Stepwise edits to a nanobody designed against a Burkholderiaceae dehydrogenase

The target was a 3-hydroxyisobutyrate dehydrogenase-like beta-hydroxyacid dehydrogenase from Burkholderiaceae, possibly a single domain of it.

Target sequence: METGFCGPGLMGAPMIRHLLHAGHSVHLWNRTRAKAEALRAEGAHVVDTPRELAARCDAVLLCVADAAAVEQIVFGPAGLLDGGSRRGAPLARCLCRPRHAHG

Starting nanobody, numbered sequentially: QVQLVESGGGLVQTGGSLRLSCAASGRISSDYSMGWFRQAPGKEREFVSSIIGSRGSTFYANSVKGRFTISRDNAKNTVYLQMNSLKAEDTAVYYCAALFVSETYDGGYDPSVYWGQGTQVTVSS

Modelled complex:
Amino acid sequence: METGFCGPGLMGAPMIRHLLHAGHSVHLWNRTRAKAEALRAEGAHVVDTPRELAARCDAVLLCVADAAAVEQIVFGPAGLLDGGSRRGAPLARCLCRPRHAHG
Amino acid sequence: QVQLVESGGGLVQTGGSLRLSCAASGRISSDYSMGWFRQAPGKEREFVSSIIGSRGSTFYANSVKGRFTISRDNAKNTVYLQMNSLKAEDTAVYYCAALFVSETYDGGYDPSVYWGQGTQVTVSS
Repeated sequence: METGFCGPGLMGAPMIRHLLHAGHSVHLWNRTRAKAEALRAEGAHVVDTPRELAARCDAVLLCVADAAAVEQIVFGPAGLLDGGSRRGAPLARCLCRPRHAHG
Repeated sequence: QVQLVESGGGLVQTGGSLRLSCAASGRISSDYSMGWFRQAPGKEREFVSSIIGSRGSTFYANSVKGRFTISRDNAKNTVYLQMNSLKAEDTAVYYCAALFVSETYDGGYDPSVYWGQGTQVTVSS
């Protein structure tokens, strides 16, 4: 199973490591590329755009700060819906949000 | 449920203009993000333009910047794509899409995407 992941920050990186240790093939994208590159040595693949995640992965997981980030990743240029021959998006799931988010 | 209905496609000569409309029906908030994608025969679906969030931030594919303009009429739940200086390469079926991001009870986000049926745009020399 090829798994895409956006947001390998403080909360996302431990989740990515769990996926890698379970034997999943993990492809990473992050707006700040250096955070994704830090996990390459641990076995993750790093891509340039969310579009590449959608093209390569069966599911895409997001661990991002807010709804605006989700909207940009899905609906922005080179986003999850850009490319592909299938109608609809790959299964995209938002796994986490900052612990101190209000509400 | 949300339904999207595109209109305004057709045949136009190179250098011409068209205005696409996408009307959303059902219970849709003015905060929905909306956008346009296109697909030519034998090619992948391509992002064209989006208008995101309640503030209406706009984004464009590099191939259409300066020629296409996205706008939204929240009172009518309608998004528009003004396409100027059309080229043969713009020939495609244009799809409207809407994105709704709901909060889950555990504090996450659940994105939902709705698609229109598409409208054909053909640019002839």

All structures, and every verdict on whether binding rose, fell or held, were computed rather than measured.

(1) The G35S+A97L mutant was built from the starting design, the first template, and was predicted to be a far weaker binder. In the template, Ala97 of CDR3 lay against the target's Phe75, which Gly35 of CDR1 only grazed. The mutant could not be placed reliably on the target. Larger side chains may have crowded Phe75, but the two edits could not be judged separately.

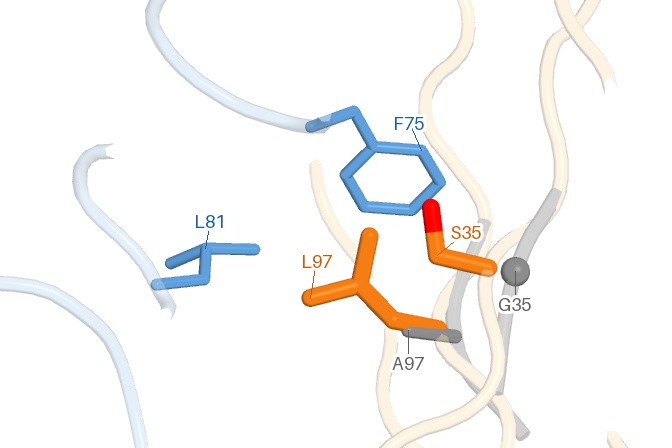
G35S+A97L laid onto the template's pose near target Phe75 and Leu81, with old side chains in gray, new ones in orange and target residues in blue. These views use one predicted model apiece and draw its polar contacts as dashes; the description keeps to bonds found in a majority of the models.

(2) Y109F in CDR3 was expected to leave affinity essentially intact. Tyr109 had touched the target's Asp66, Ala67, Val70, Cys94 and Arg97, and phenylalanine kept all but Arg97. The hydroxyl appeared dispensable, and the template was retained.

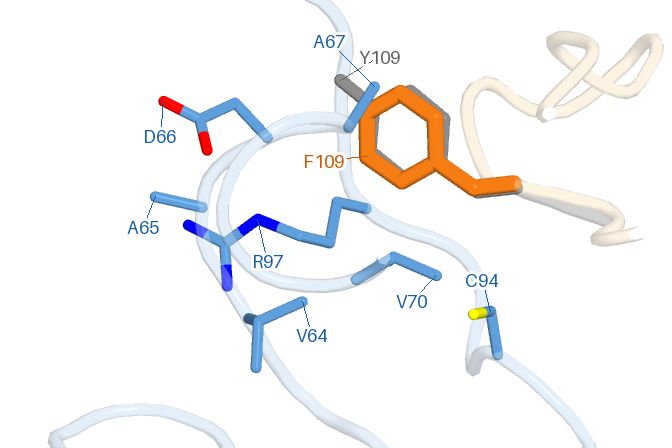
Y109F with target Asp66, Ala67, Val70, Cys94 and Arg97.

(3) With I52L in CDR2, the binder was predicted to rank above the template. Ile52 had rested on the target's Glu71 and Phe75, whereas leucine rested on Glu71 and Gln72. The binder's Ser50 now packed against Phe75, and its Ser54 hydrogen-bonded to Glu71 through both backbone and side chain. Moving the side-chain branch one carbon outward may have let CDR2 settle better on this helix. The mutant became the template.

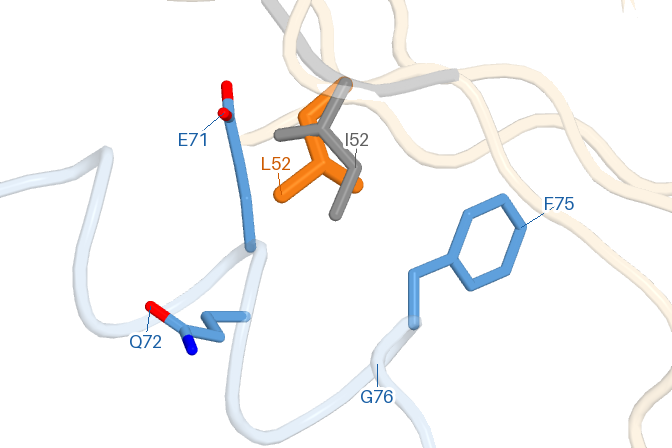
I52L with target Glu71, Gln72, Phe75 and Gly76.

(4) The P111R mutant, altered in CDR3, was modelled as neither stronger nor weaker than the template. Proline's contact with target Ala92 gave way to an arginine contact with target Leu91. Elsewhere, the binder's Arg55 gained a salt bridge to target Asp66 and touched Ala68. These contacts brought no evident net benefit, and the edit was not kept.

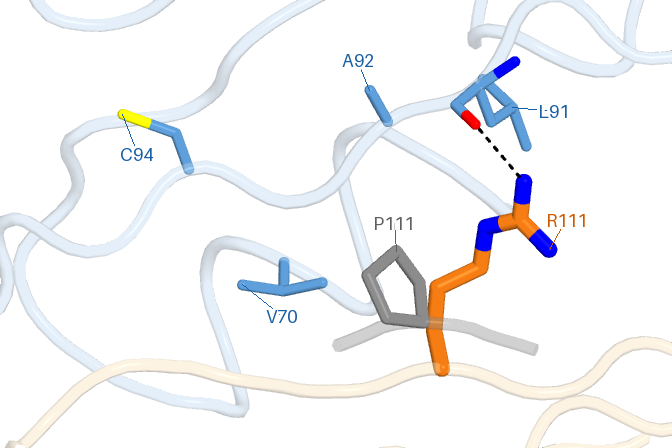
P111R with target Val70, Leu91, Ala92 and Cys94.

(5) G35W in CDR1 was expected to lower affinity sharply. Where glycine had just reached the target's Phe75, tryptophan left the binder without a credible pose. Glycine has no side chain, and the space beside Phe75 probably could not hold a bulky indole. The template stood.

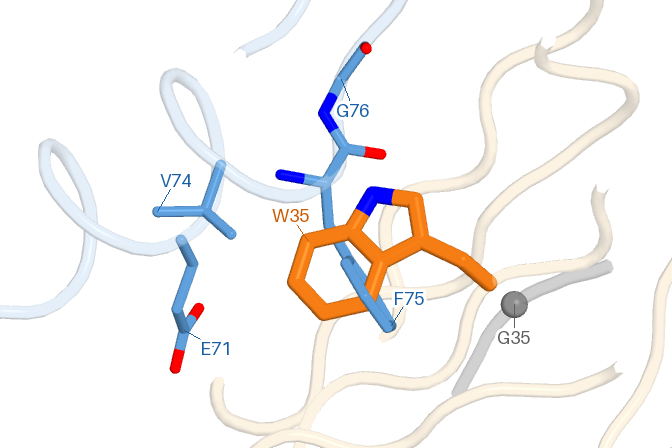
G35W laid onto the template's pose near target Glu71, Val74, Phe75 and Gly76.

(6) With S33H in CDR1, the binder was predicted to rank below the template. Histidine kept serine's contact with target Phe75 and added packing and a hydrogen bond with Glu71. However, the binder's Leu52 moved from target Gln72 to Phe75, and its Ser54 lost its bonds to Glu71. The larger ring may have disturbed the fit of CDR2, so Ser33 was retained.

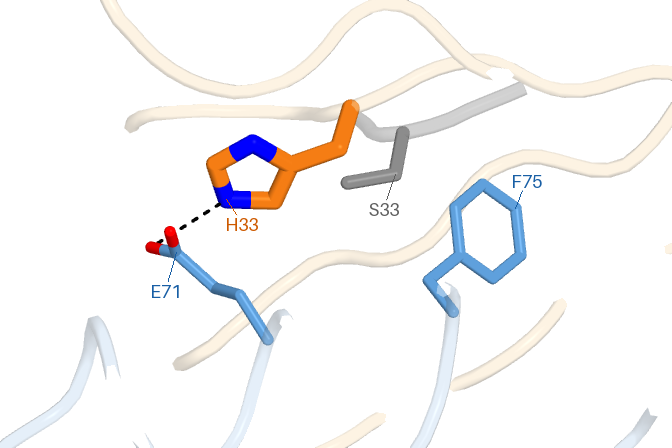
S33H with target Glu71 and Phe75.

(7) The T104S mutant was computed to bind about as well as the template. Neither residue at this CDR3 position touched the target consistently, which probably explained why losing a methyl group mattered little. The edit was not kept.

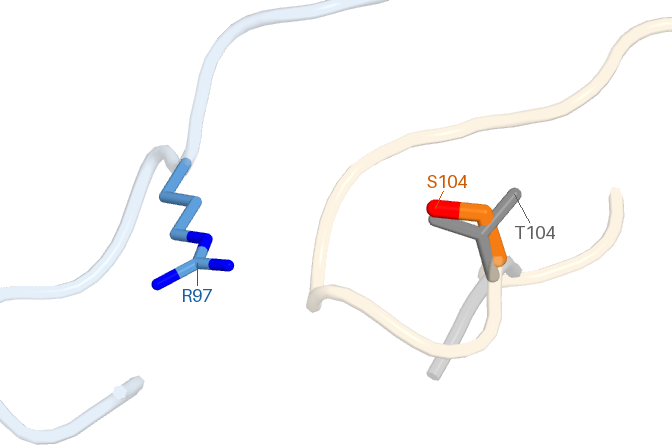
T104S near target Arg97.

(8) D110T in CDR3 was expected to preserve affinity. Asp110 had formed a salt bridge with the target's Arg93, while threonine made no lasting contact. The ion pair seemed to contribute little, as is common when water competes for both charges. Asp110 stayed in the template.

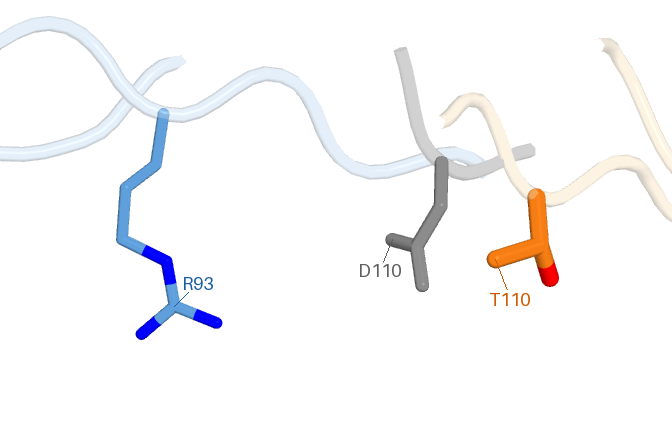
D110T with target Arg93.

(9) With V113D in CDR3, the binder fell below the template in predicted binding. Valine had packed against the target's Leu81, but aspartate held no stable contact and the pose shifted. The binder's Val101 exchanged target Val70 for Glu71, and its Tyr109 lost target Asp66 and Ala67. New contacts, including a hydrogen bond from binder Ser33 to target Glu71, did not compensate. A carboxylate was probably a poor partner for the nonpolar Leu81, and the edit was dropped.

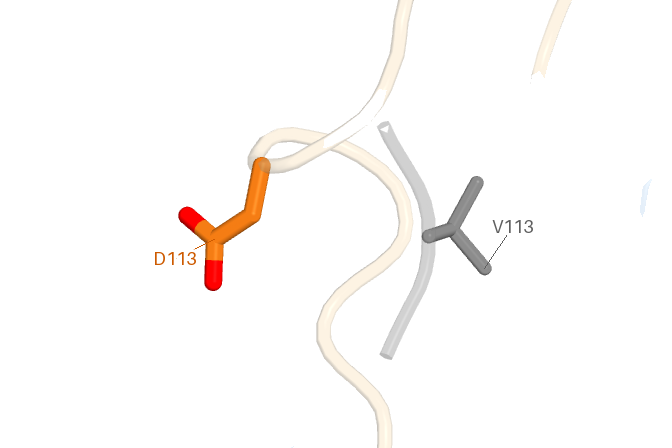
V113D, with the template laid onto the new pose and no target residue near enough to be drawn.

(10) The F59Y mutant, altered in CDR2, was predicted to be neither stronger nor weaker. Phe59 had touched the target's Gln72 and Pro77, and tyrosine kept only Pro77. An aromatic ring against the proline seemed sufficient, with or without a hydroxyl. The template was unchanged.

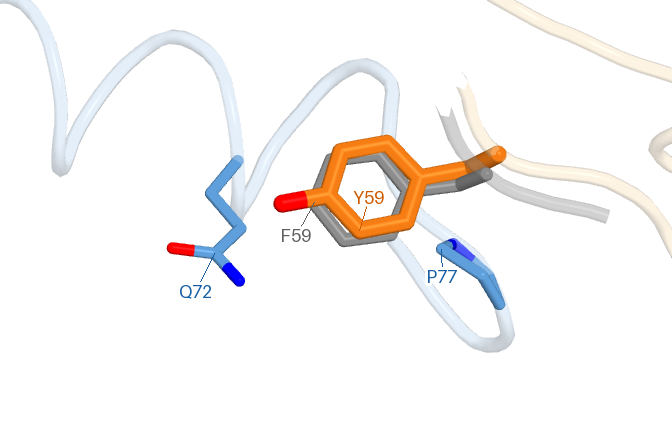
F59Y with target Gln72 and Pro77.

(11) S54R in CDR2 was expected to leave affinity about where it was. Ser54 had touched the target's Ala68 and hydrogen-bonded to Glu71, whereas arginine made no persistent contact despite the acid nearby. The serine's bonds therefore looked dispensable, and were unlikely to explain the I52L or S33H results on their own. The edit was not carried forward.

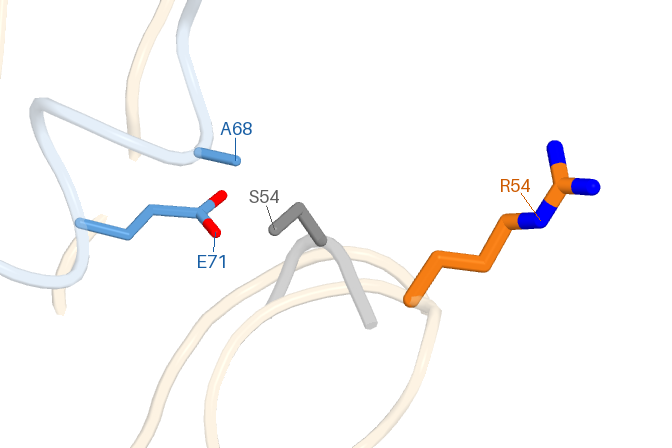
S54R with target Ala68 and Glu71.

(12) With G35P in CDR1, the binder was predicted to rank far below the template. Proline packed against the target's Phe75 more fully than glycine had, and a few contacts appeared elsewhere. However, the binder's Ser50 lost both its packing on Phe75 and its hydrogen bond to that residue's backbone, and Leu52 lost target Gln72. Proline may have intruded on the space around Phe75, as tryptophan presumably did, or strained the binder's backbone. Gly35 was retained.

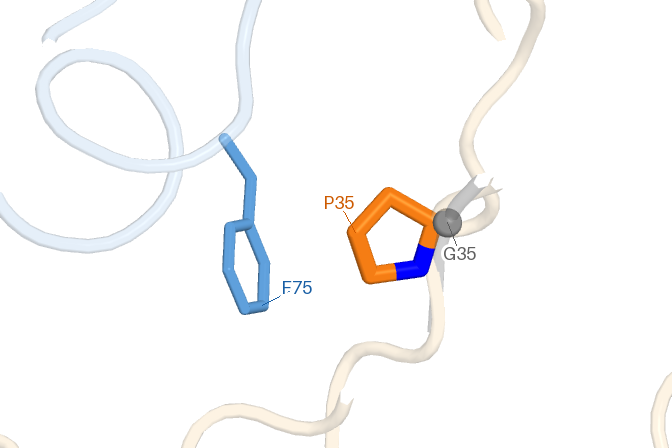
G35P with target Phe75.

(13) The L99V mutant, altered in CDR3, was modelled as a weaker binder than the template. Leucine had spanned the target's Glu71, Val74 and Phe75, while the shorter valine reached only the last two. The binder's Leu52 and Pro111 picked up target Phe75 and Val74, respectively, but apparently could not replace leucine's coverage of the helix. The edit was discarded.

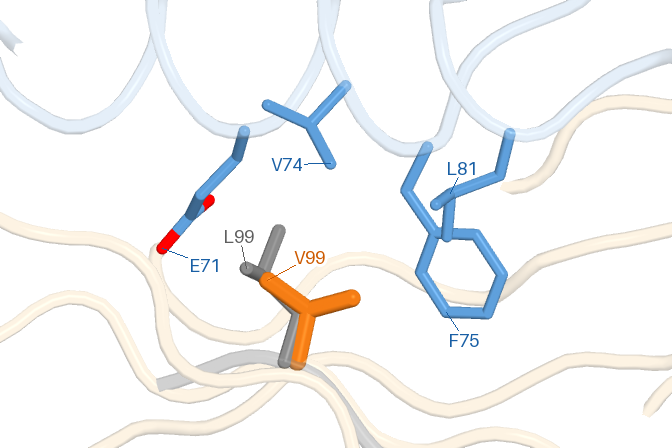
L99V with target Glu71, Val74, Phe75 and Leu81.

(14) P111L in CDR3 was expected to have little effect on affinity. Leucine touched the target's Val70 in place of proline's contact with Ala92, and the backbones of binder Thr104, Gly107 and Gly108 gained hydrogen bonds to target Arg97. As with arginine, the position seemed to accept a different side chain without reward. Pro111 was retained.

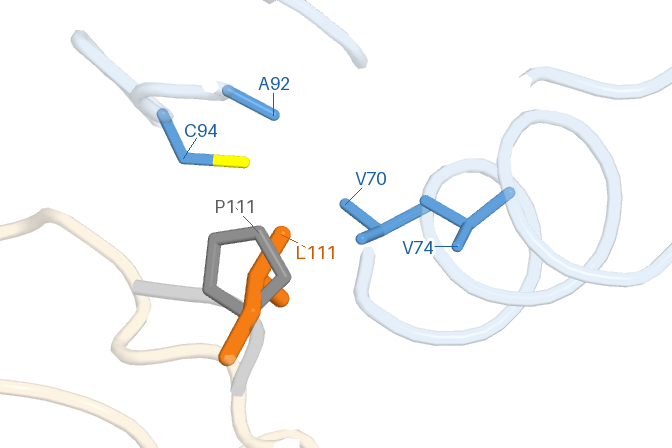
P111L with target Val70, Val74, Ala92 and Cys94.

(15) With Y109T+S112K in CDR3, the binder was predicted to rank above the template. Tyr109 had packed against the target's Asp66, Ala67, Val70 and Cys94 and shared a backbone hydrogen bond with Cys94. Threonine kept none of these, and neither serine nor lysine at position 112 engaged the target steadily. Instead, the binder's Asp110 gained packing against target Arg93, and its Pro111 against Cys94. The loop may have found a better fit, but the contacts did not clearly explain the gain, and neither edit could be credited alone. The mutant became the template.

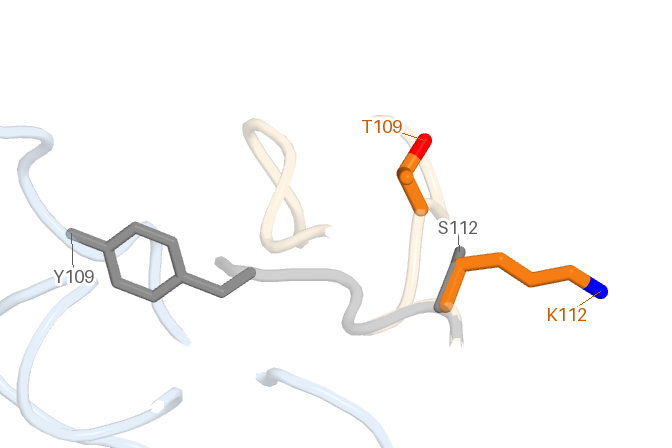
Y109T+S112K, with the preceding template laid onto the new pose and no target residue near enough to be drawn.

(16) The G53S mutant, altered in CDR2, was predicted to match the template. Glycine had only brushed the target's Glu71, whereas serine hydrogen-bonded to it, and the binder's Leu52 regained target Phe75. A further bond to Glu71 seemed to add little, and the edit was not kept.

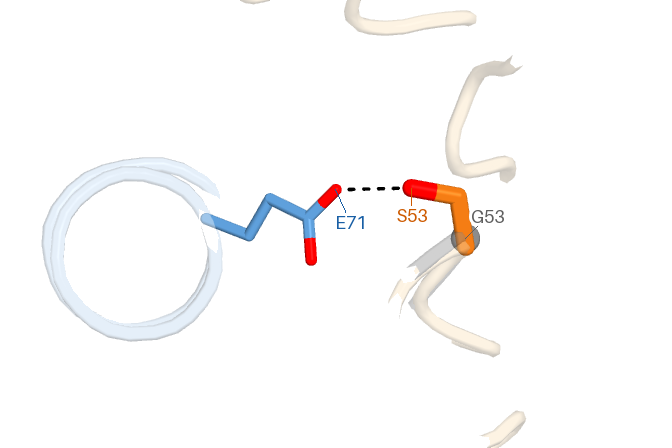
G53S with target Glu71.

The best design overall carried I52L+Y109T+S112K. It was predicted to bind far better than the starting nanobody, and its interface was modelled with moderate confidence.

Final sequence: QVQLVESGGGLVQTGGSLRLSCAASGRISSDYSMGWFRQAPGKEREFVSSILGSRGSTFYANSVKGRFTISRDNAKNTVYLQMNSLKAEDTAVYYCAALFVSETYDGGTDPKVYWGQGTQVTVSS

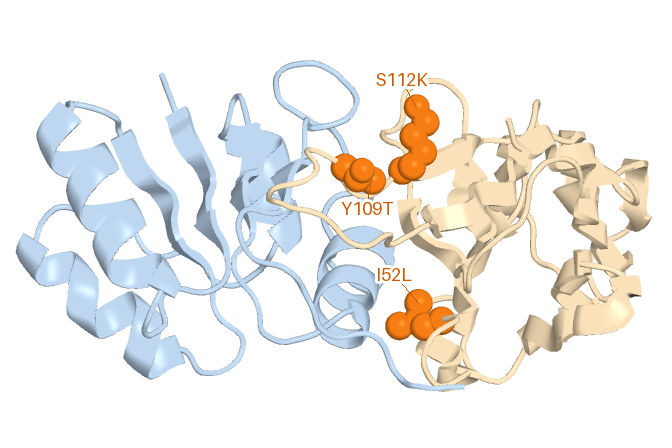
The final complex, with the target in pale blue, the binder in pale orange and the side chains that differ from the start as orange spheres.

The predictions favored a close, largely nonpolar fit around the target's Phe75 and Leu81. Phe75 was enclosed by the binder's Ser33, Phe37, Ser50, Ala97 and Leu99, and Leu81 was covered by its Phe37, Val113 and Trp115. The preferred binder residues were glycine at 35, a small serine at 33, leucine over isoleucine at 52, leucine over valine at 99 and nonpolar valine at 113. Either aromatic residue tested at 59 served against target Pro77. The binder's framework residues Glu44, Arg45 and Phe47 also engaged target Arg51 and the loop from Leu81 to Gly84, but were never varied.

In CDR3, the predictions favored Thr109 and Lys112 as a pair, while positions 104, 110 and 111 tolerated the substitutions tried. Added hydrogen bonds or salt bridges were no dependable route to higher predicted affinity. The changes to avoid were bulk or proline at binder position 35, histidine at 33, a shortened side chain at 99 and an acidic residue facing the target's Leu81.